# Reading side-chain swaps in a minibinder for a phage tail assembly chaperone

The target is a phage tail assembly chaperone protein from Sphingomonadales; the sequence shown may be just one domain of it.

Target sequence: MDHETSPILWSPGTRGFYLRGISAAIPEDARPLERDIHASLLHQQTQGATIEPCSRTGRPRARHERLSIADRRAALAAAVKNEARRRIDAVSPAWRQINDLRAPSMAATERFAAIDAIRAASAAIEKLLAGMAAANLDTFPIAEHPLWPKFQDSVA

Starting binder, a 68-residue minibinder: SKKKEFKKLSKRAKKIIKKLIDIFKEYYIKLNIEEMFKVFKFVFKAEGGFSEKEIEELFEIFIELLKQ

The two are predicted to dock like this:
Amino acid sequence: MDHETSPILWSPGTRGFYLRGISAAIPEDARPLERDIHASLLHQQTQGATIEPCSRTGRPRARHERLSIADRRAALAAAVKNEARRRIDAVSPAWRQINDLRAPSMAATERFAAIDAIRAASAAIEKLLAGMAAANLDTFPIAEHPLWPKFQDSVA
Amino acid sequence: SKKKEFKKLSKRAKKIIKKLIDIFKEYYIKLNIEEMFKVFKFVFKAEGGFSEKEIEELFEIFIELLKQ
């Protein structure tokens, strides 16, 4: 399958993506877009980029705001903290933590140890981030970071 | 010994290894050998200028120093 048969379309006029066969009204200037390019643009959009047409070709490109290096580090640090919160909630939501404090047990101790490991990993990741060269910030992984502890690996 | 090999390393490599030792000890990181290598490789690849063979050799030094 080549990219010209992709169901994904881009309109430089509306600055929007459309799906052939699903979108109700597709602009006349919409043109097919490769699936891998679309996925890359969406990934960059989740990192704060704006998708805009190239002035010469009309093809979509990611534009990143020119934030200060400090602002870019702060955004990534916030993302690391949010990821830690998500992992902690998965291990022991707030209601279970309250019950565990009220009724200590071996299971409660194990859940608090897991929370502590997640917090330690989060702090370590932030320390690496603080020392990372500005050029490497754009590729800094959050959920995929190798320092996160593994508690629910279902692979045997 | 691995301490003697460490002293022969470039200043770039020494700096990164010392930083990783400090982080692992300060935050009491508990990873198995494979997980530690993934972290080590990630950091050295992000720094750039190190071959995969160099990273493996540096990792052996790092592990010995971390055990101390």
């Amino acid at each position: 399958m080549d990219h010209e048969t992709s169901p994904i379309l881009w309109s430089p006029g509306t600055r929007g993506f459309y799906l052939r066969g699903i979108s109700a009204a597709i602009p006349e200037d919409a043109r097919p877009l490769e699936r891998d390019i679309h996925a890359s643009l969406l990934h960059q959009q989740t990192q704060g980029a704006t998708i805009e047409p190239c002035s010469r070709t009309g093809r979509p490109r990611a534009r990143h705001e020119r934030l200060s290096i400090a602002d870019r580090r702060a955004a990534l640090a916030a993302a690391v903290k949010n990821e830690a919160r998500r992992r902690i909630d998965a291990v022991s939501p707030a209601w279970r933590q309250i019950n565990d404090l009220r009724a200590p047990s071996m299971a409660a101790t194990e859940r608090f140890a897991a929370i502590d490991a997640i917090r330690a990993a989060s702090a370590a990741i932030e320390k690496l981030l603080a020392g990372m060269a500005a050029a490497n910030l754009d590729t800094f992984p959050i959920a995929e970071h190798p320092l996160w502890p593994k508690f629910q690996d279902s692979v045997a | 010994s691995k301490k003697k090999e460490f002293k022969k390393l470039s200043k770039r490599a020494k700096k990164i290894i010392k930083k990783l030792i400090d982080i692992f000890k300060e935050y009491y990181i508990k990873l198995n050998i494979e997980e530690m290598f993934k972290v080590f490789k990630f950091v050295f690849k992000a720094e750039g200028g190190f071959s995969e063979k160099e990273i493996e050799e540096l990792f052996e030094i790092f592990i010995e120093l971390l055990k101390q």

The site lies toward the target's C-terminus, where helical residues from Ala120 onward adjoin loops running to Lys150. It mixes small alanines, larger nonpolar side chains, prolines and a few polar or charged groups.

Every structure and outcome here is a computed prediction, with no binding experiment behind it. Each variant is built on the running best and compared with it, and swaps always refer to binder residues. The starting design, our first running best, cannot be placed reliably on the target.

## 1. p.Ile29Ala/p.Val39Ile

Binder Ile29, in a loop, shrinks, while Val39, in helix 3, gains a carbon. Neither has known contacts. Is this pair predicted to be affinity-enhancing, affinity-reducing or affinity-neutral?

Result: Affinity-reducing, in the prediction. The variant also lacks a reliable placement, and either swap could be responsible.

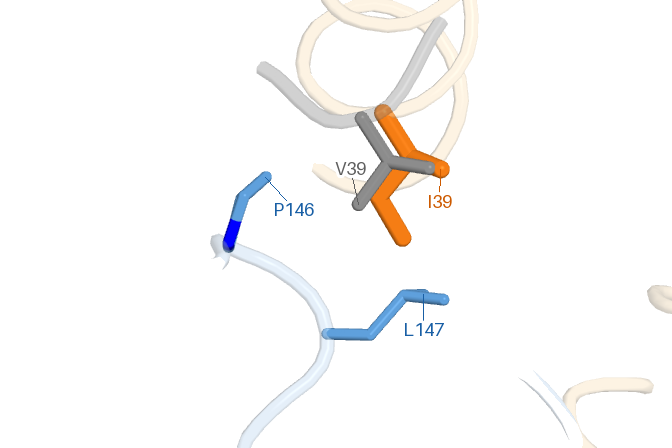
The p.Val39Ile swap near target Pro146 and Leu147, with the old side chain gray, the new one orange and target residues blue. The close-ups each come from a single predicted structure, whose polar contacts are dashed; some don't hold up in repeat predictions, and the text doesn't count them.

## 2. p.Lys19Trp/p.Leu20Tyr/p.Leu31Ile

Aromatic rings replace Lys19 and Leu20 in binder helix 2, and loop residue Leu31 becomes its isomer. None has an established target partner. Could these swaps give a tighter predicted hold?

Result: No, a looser hold is predicted. Large rings offer more surface to bury, but the binder's position remains uncertain and no contact explains the decline.

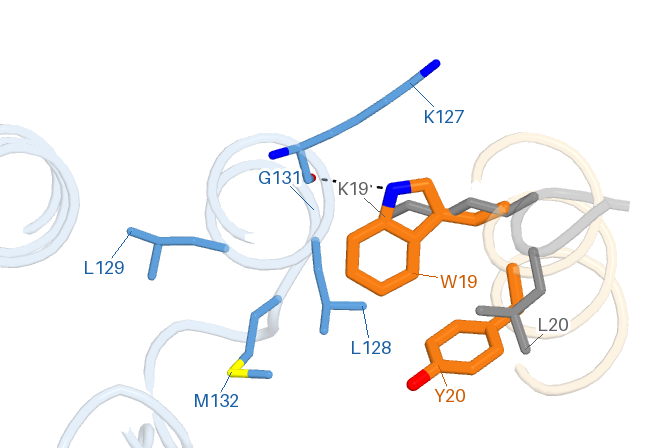
The p.Lys19Trp/p.Leu20Tyr swaps with target Lys127, Leu128, Leu129, Gly131 and Met132.

## 3. p.Glu35Asp/p.Val39Ala/p.Ala46Ser

Consider three swaps in binder helix 3, all at residues without known contacts: Glu35 and Val39 shorten, and Ala46 gains a hydroxyl. Do they raise, lower or preserve predicted binding?

Result: They roughly preserve it in the model, and the running best stays. A tie between two poorly placed designs says little about what these positions tolerate.

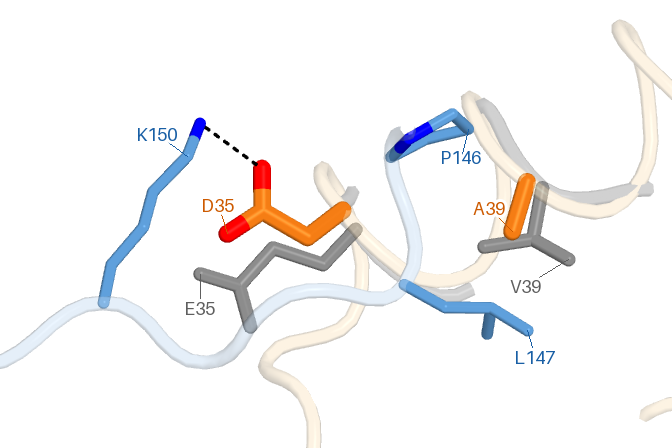
The p.Glu35Asp/p.Val39Ala swaps with target Pro146, Leu147 and Lys150.

## 4. p.Ile23Ala

Binder Ile23, in helix 2 and without defined contacts, is cut back to a methyl group. What is the predicted effect on binding?

Result: Negative, by prediction. No dependable interface appears. Since this swap stands alone, we can tentatively infer that position 23 needs more nonpolar bulk than alanine supplies.

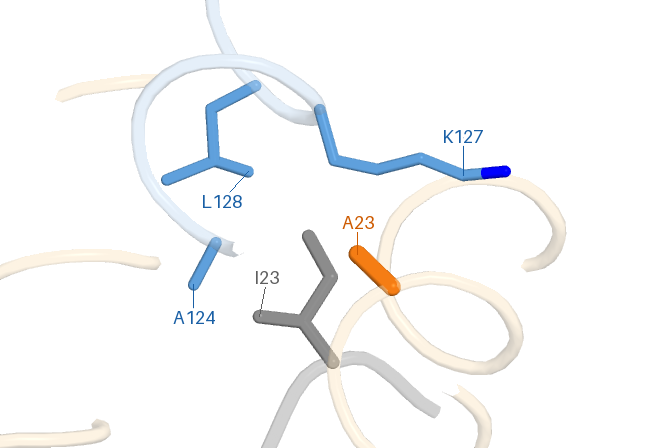
The p.Ile23Ala swap with target Ala124, Lys127 and Leu128.

## 5. p.Ile23Asp/p.Val43Gln

Binder Ile23 becomes acidic, and Val43 in helix 3 becomes a polar amide. Neither old residue has an assigned partner. Which is predicted to bind more tightly, this variant or the running best?

Result: The running best keeps the predicted edge. The variant's placement is unresolved. Losing two hydrophobic side chains could harm the fold or a binding face, but their effects cannot be separated.

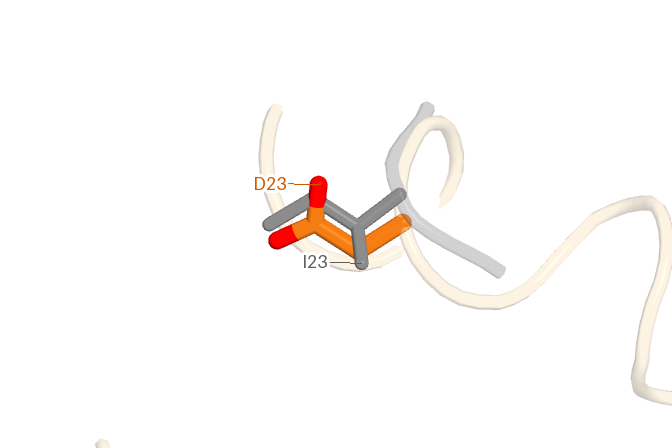
The p.Ile23Asp swap, with the old binder overlaid on the new pose and no target residue near enough to draw.

## 6. p.Tyr27Met/p.Leu31Ile/p.Glu35Ile

Binder Tyr27 in helix 2 trades its ring for a flexible chain, while Leu31 and Glu35 become isoleucine. Their contacts are unknown. Briefly, what happens to predicted binding?

Result: The model says it is impaired. With three swaps and no trustworthy arrangement of the chains, the cause stays open.

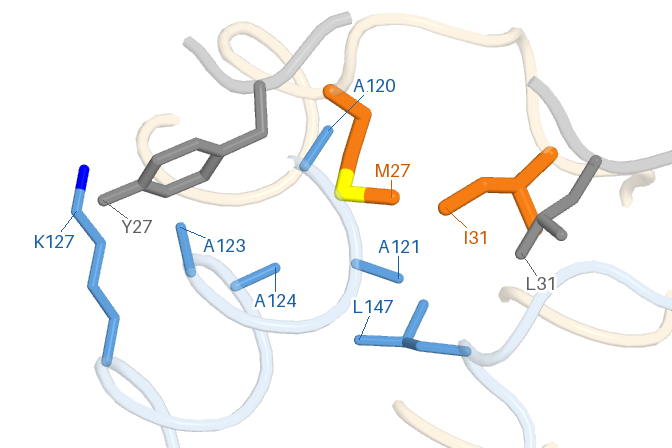
The p.Tyr27Met/p.Leu31Ile swaps with target Ala120, Ala121, Ala123, Ala124, Lys127 and Leu147.

## 7. p.Val39Leu

Binder Val39, still without a known partner, grows by one carbon and moves its branch outward. Would you class the predicted effect as affinity-enhancing, affinity-reducing or affinity-neutral?

Result: Affinity-reducing, as computed, with the placement still unsettled. Both variants that enlarge Val39 fare worse, while the one containing alanine ties. Room may be limited here, though only leucine is tested alone.

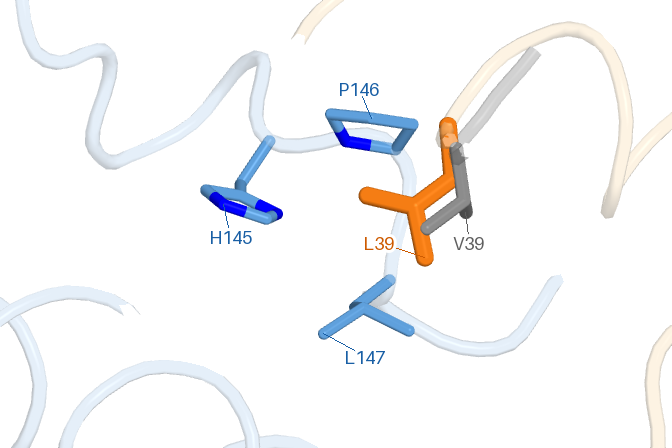
The p.Val39Leu swap with target His145, Pro146 and Leu147.

## 8. p.Lys19Tyr/p.Glu26Ile/p.Ile29Asn

Binder helix 2 loses two charges, at Lys19 and Glu26, and loop residue Ile29 turns polar. None has defined contacts. Could this tighten the predicted hold?

Result: No, the modelled hold is looser. The binder again finds no convincing position, so no single swap can be blamed.

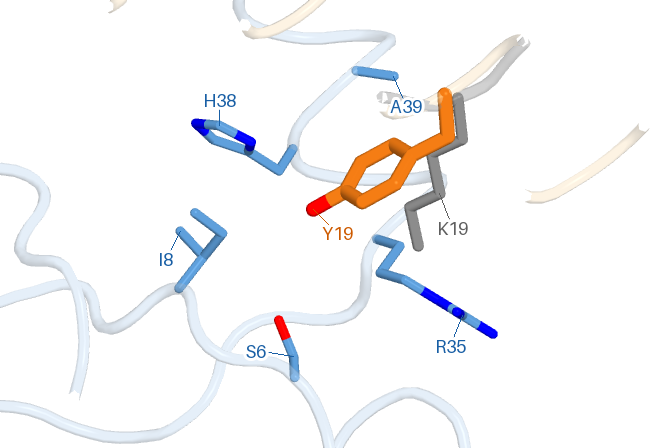
The p.Lys19Tyr swap with target Ser6, Ile8, Arg35, His38 and Ala39, the old binder overlaid on the new pose.

## 9. p.Glu26Trp/p.Tyr27Leu

Consider two neighbours in binder helix 2, both without established contacts: Glu26 gains a large ring, and Tyr27 loses one. Does predicted binding rise, fall or hold steady?

Result: It falls in the prediction. There is no reliable interface to show whether the lost charge, the shifted bulk or both matter.

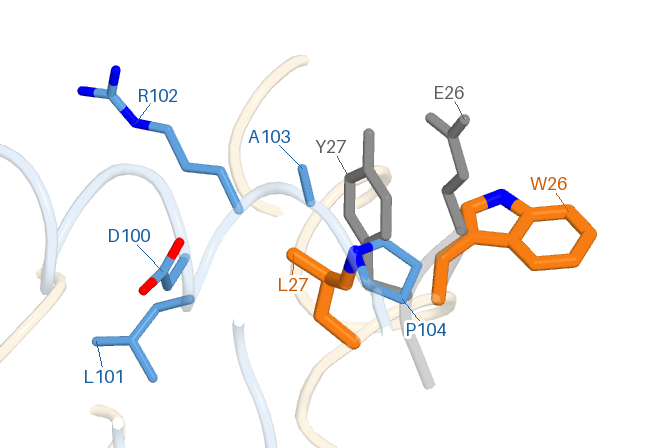
The p.Glu26Trp/p.Tyr27Leu swaps with target Asp100 through Pro104, the old binder overlaid on the new pose.

## 10. p.Phe42Asn/p.Ala46Met

In binder helix 3, aromatic Phe42 becomes small and polar, while Ala46 gains a long nonpolar chain. Neither has a known partner. What is the expected effect on binding?

Result: Negative, according to the model, and the placement remains doubtful. A verdict on a pair need not apply to each member.

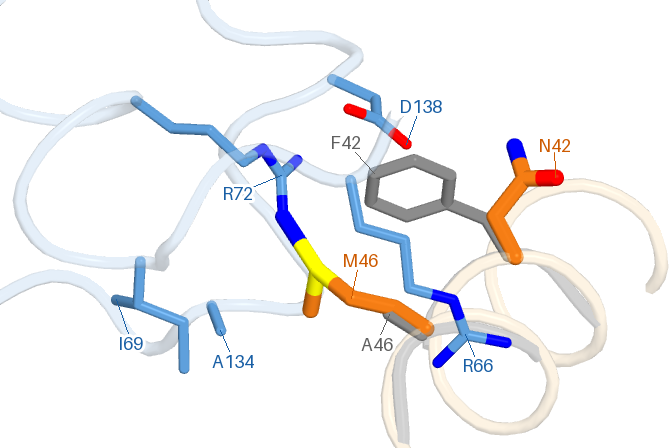
The p.Phe42Asn/p.Ala46Met swaps with target Arg66, Ile69, Arg72, Ala134 and Asp138, the old binder overlaid on the new pose.

## 11. p.Glu26Ser

Binder Glu26, with no assigned contacts, gives up its charge and much of its length. Does this variant or the running best have the tighter predicted binding?

Result: The running best does, as computed. Contacts offer no explanation, but all three variants replacing Glu26 fare worse, suggesting that its charge or helix-forming tendency is useful.

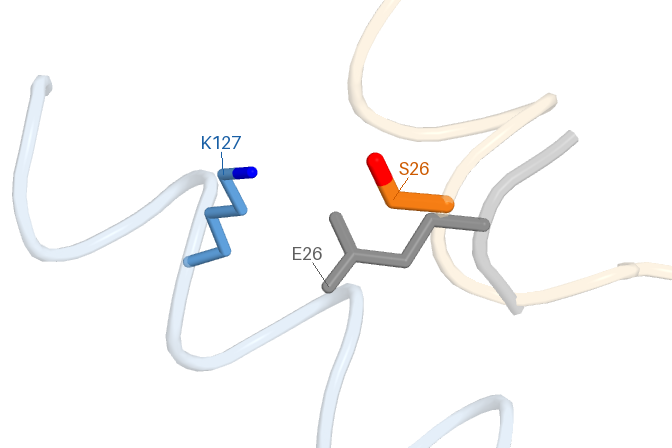
The p.Glu26Ser swap with target Lys127.

## 12. p.Ala46Met

Binder Ala46, in helix 3 and without known contacts, becomes methionine on its own. Briefly, what does that do to predicted binding?

Result: It improves in the model, and this variant becomes the running best. The binder now has a credible placement: Met46 rests against target Met132, and its backbone hydrogen-bonds to target Asn136. Methionine probably reaches a nonpolar surface that alanine and serine cannot. The same swap appears in variant 10, which points to p.Phe42Asn as the liability there.

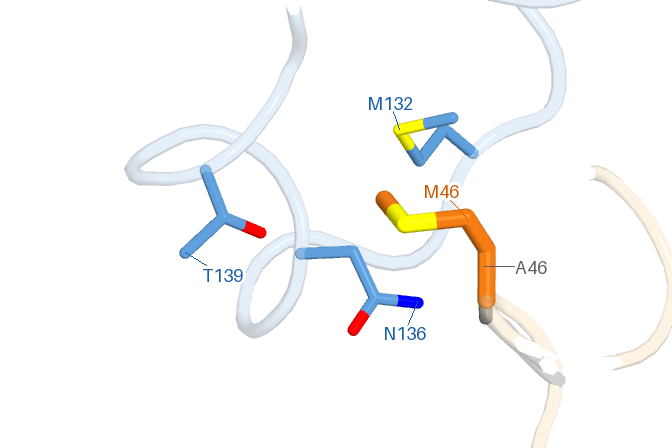
The p.Ala46Met swap with target Met132, Asn136 and Thr139.

## 13. p.Ile29Thr

In the running best, binder loop residue Ile29 lies against target Ala120 and Leu147. Threonine keeps its branching but is smaller and carries a hydroxyl. Is the swap predicted to enhance affinity, reduce it or leave it alone?

Result: A large reduction is predicted, and the reliable placement is lost. Isoleucine probably bridges the target's helix and loop through hydrophobic contact. The poorer variants containing alanine or asparagine here fit that reading.

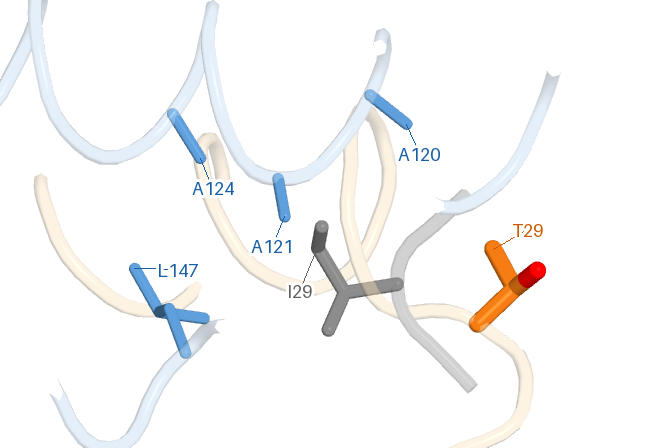
The p.Ile29Thr swap with target Ala120, Ala121, Ala124 and Leu147, the variant overlaid on the earlier design's pose.

## 14. p.Phe42Leu

Binder Phe42, in helix 3, nestles against target Pro141, His145 and Pro146. Leucine is also hydrophobic but has no ring. Could it give a tighter predicted hold?

Result: No, a looser hold is expected, and the binder's position becomes uncertain. A flat aromatic face suits proline and histidine rings, and leucine probably cannot cover them as well.

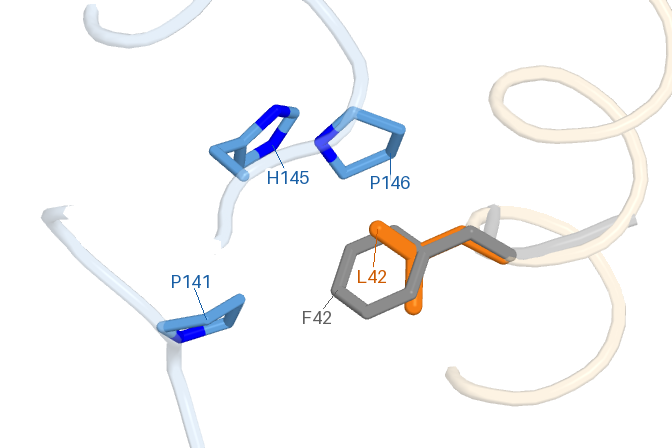
The p.Phe42Leu swap with target Pro141, His145 and Pro146, the variant overlaid on the earlier design's pose.

## 15. p.Tyr27Phe/p.Leu31Lys

Binder Tyr27 lies along target Ala123, Ala124 and Lys127, while loop residue Leu31 only grazes target Leu147. Consider removing the tyrosine's hydroxyl and making the leucine a lysine. Does that raise, lower or preserve predicted binding?

Result: It raises predicted binding greatly, and both swaps enter the running best. Phe27 keeps the same three partners. Lys31 presses against target Leu147 and hydrogen-bonds to the backbone of target Pro146 and Leu147, although binder Lys19 loses contact with target Leu128.

Lysine's amine can donate hydrogen bonds to backbone carbonyls, which leucine and isoleucine side chains cannot. Phenylalanine may also suit the alanine-rich surface better. Neither swap is tested alone, so the credit belongs to the pair.

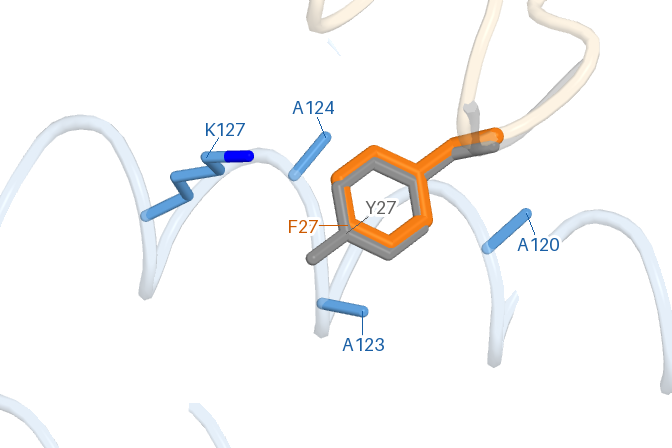
The p.Tyr27Phe swap with target Ala120, Ala123, Ala124 and Lys127.

## 16. p.Phe42Ile

Binder Phe42 still meets target Pro141, His145 and Pro146. This time it becomes isoleucine, which branches close to the backbone. What is the predicted effect?

Result: Negative, and strongly so in the model, which no longer places the binder reliably. Asparagine, leucine and isoleucine all appear in poorer variants, suggesting that this patch needs the ring's breadth as well as its nonpolar character.

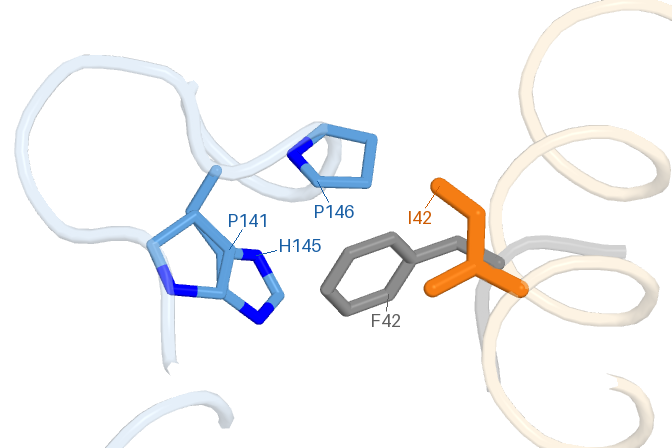
The p.Phe42Ile swap with target Pro141, His145 and Pro146.

## 17. p.Ile23Val

Binder Ile23 sits against target Ala124, Lys127 and Leu128. Valine is one carbon shorter. Which is predicted to bind more tightly, the variant or the running best?

Result: Neither; the predictions look equivalent, so the swap is not kept. Val23 retains all three partners, while binder Lys19 and Ile29 regain contact with target Leu128 and Ala120, respectively. Valine apparently supplies enough nonpolar bulk, where alanine may not.

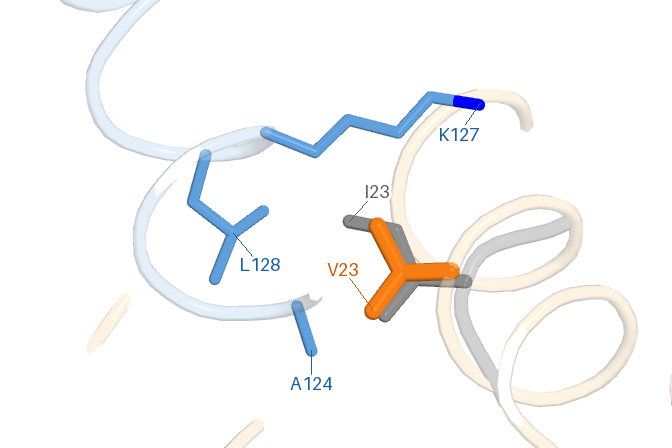
The p.Ile23Val swap with target Ala124, Lys127 and Leu128.

## 18. p.Ile23Val/p.Tyr28Glu/p.Lys38Glu

Binder Ile23, touching target Ala124, Lys127 and Leu128, again becomes valine. Glutamate replaces both loop residue Tyr28, which has no consistent target contact, and helix 3 residue Lys38, which sits near the like-charged target Lys150. Briefly, what happens to predicted binding?

Result: It improves in the model, and all three swaps are kept. Val23 holds the same partners, Glu28 makes no lasting contact, and Glu38 just brushes target Pro146. Binder Ile29 regains target Ala120.

Because p.Ile23Val alone is neutral, the glutamates probably matter. Relief of repulsion from target Lys150 is a plausible reason, but no variant isolates p.Lys38Glu.

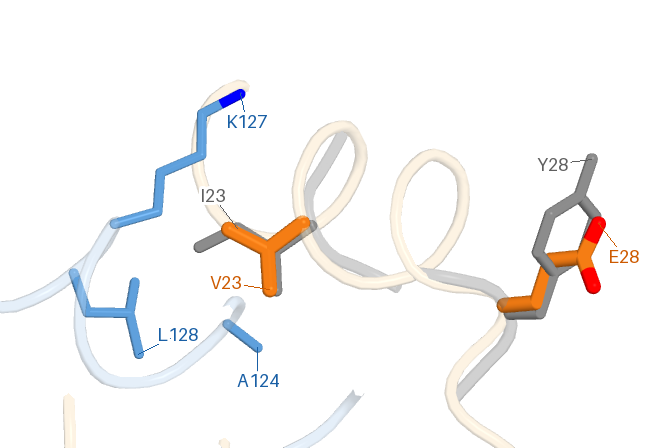
The p.Ile23Val/p.Tyr28Glu swaps with target Ala124, Lys127 and Leu128.

## The resulting design

Variant 18 is the overall best, carrying p.Ile23Val/p.Tyr27Phe/p.Tyr28Glu/p.Leu31Lys/p.Lys38Glu/p.Ala46Met. Its predicted binding is far better than the start's, and its interface is modelled with confidence.

Final sequence: SKKKEFKKLSKRAKKIIKKLIDVFKEFEIKKNIEEMFEVFKFVFKMEGGFSEKEIEELFEIFIELLKQ

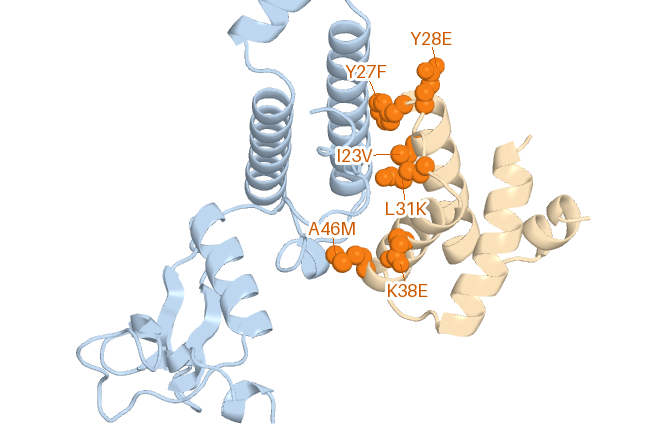
The whole final complex, with the target pale blue, the binder pale orange and side chains that differ from the start as orange spheres.

## What this target wants from a binder

Along the target's helix, the predictions favor a branched nonpolar residue at binder position 23 and, less certainly, a ring at 27. Together these cover target Ala123, Ala124, Lys127 and Leu128. Binder Lys19 lies against the last two, and Glu26 forms a salt bridge with target Lys127, which may explain why replacing it fares poorly.

In the binder's loop, they favor hydrophobic Ile29 between target Ala120 and Leu147, and Lys31, which hydrogen-bonds to the backbone of target Pro146, Leu147 and Trp148.

In binder helix 3, they favor compact Val39 against target Pro146 and Leu147, aromatic Phe42 against target Pro141, His145 and Pro146, and long, nonpolar Met46 reaching target Met132 and Phe140.

The predictions argue against shrinking binder position 23 to alanine, removing the acid at 26, making 29 polar, enlarging 39 or taking the ring from 42. More tentatively, they favor keeping positive charge at binder position 38 away from target Lys150.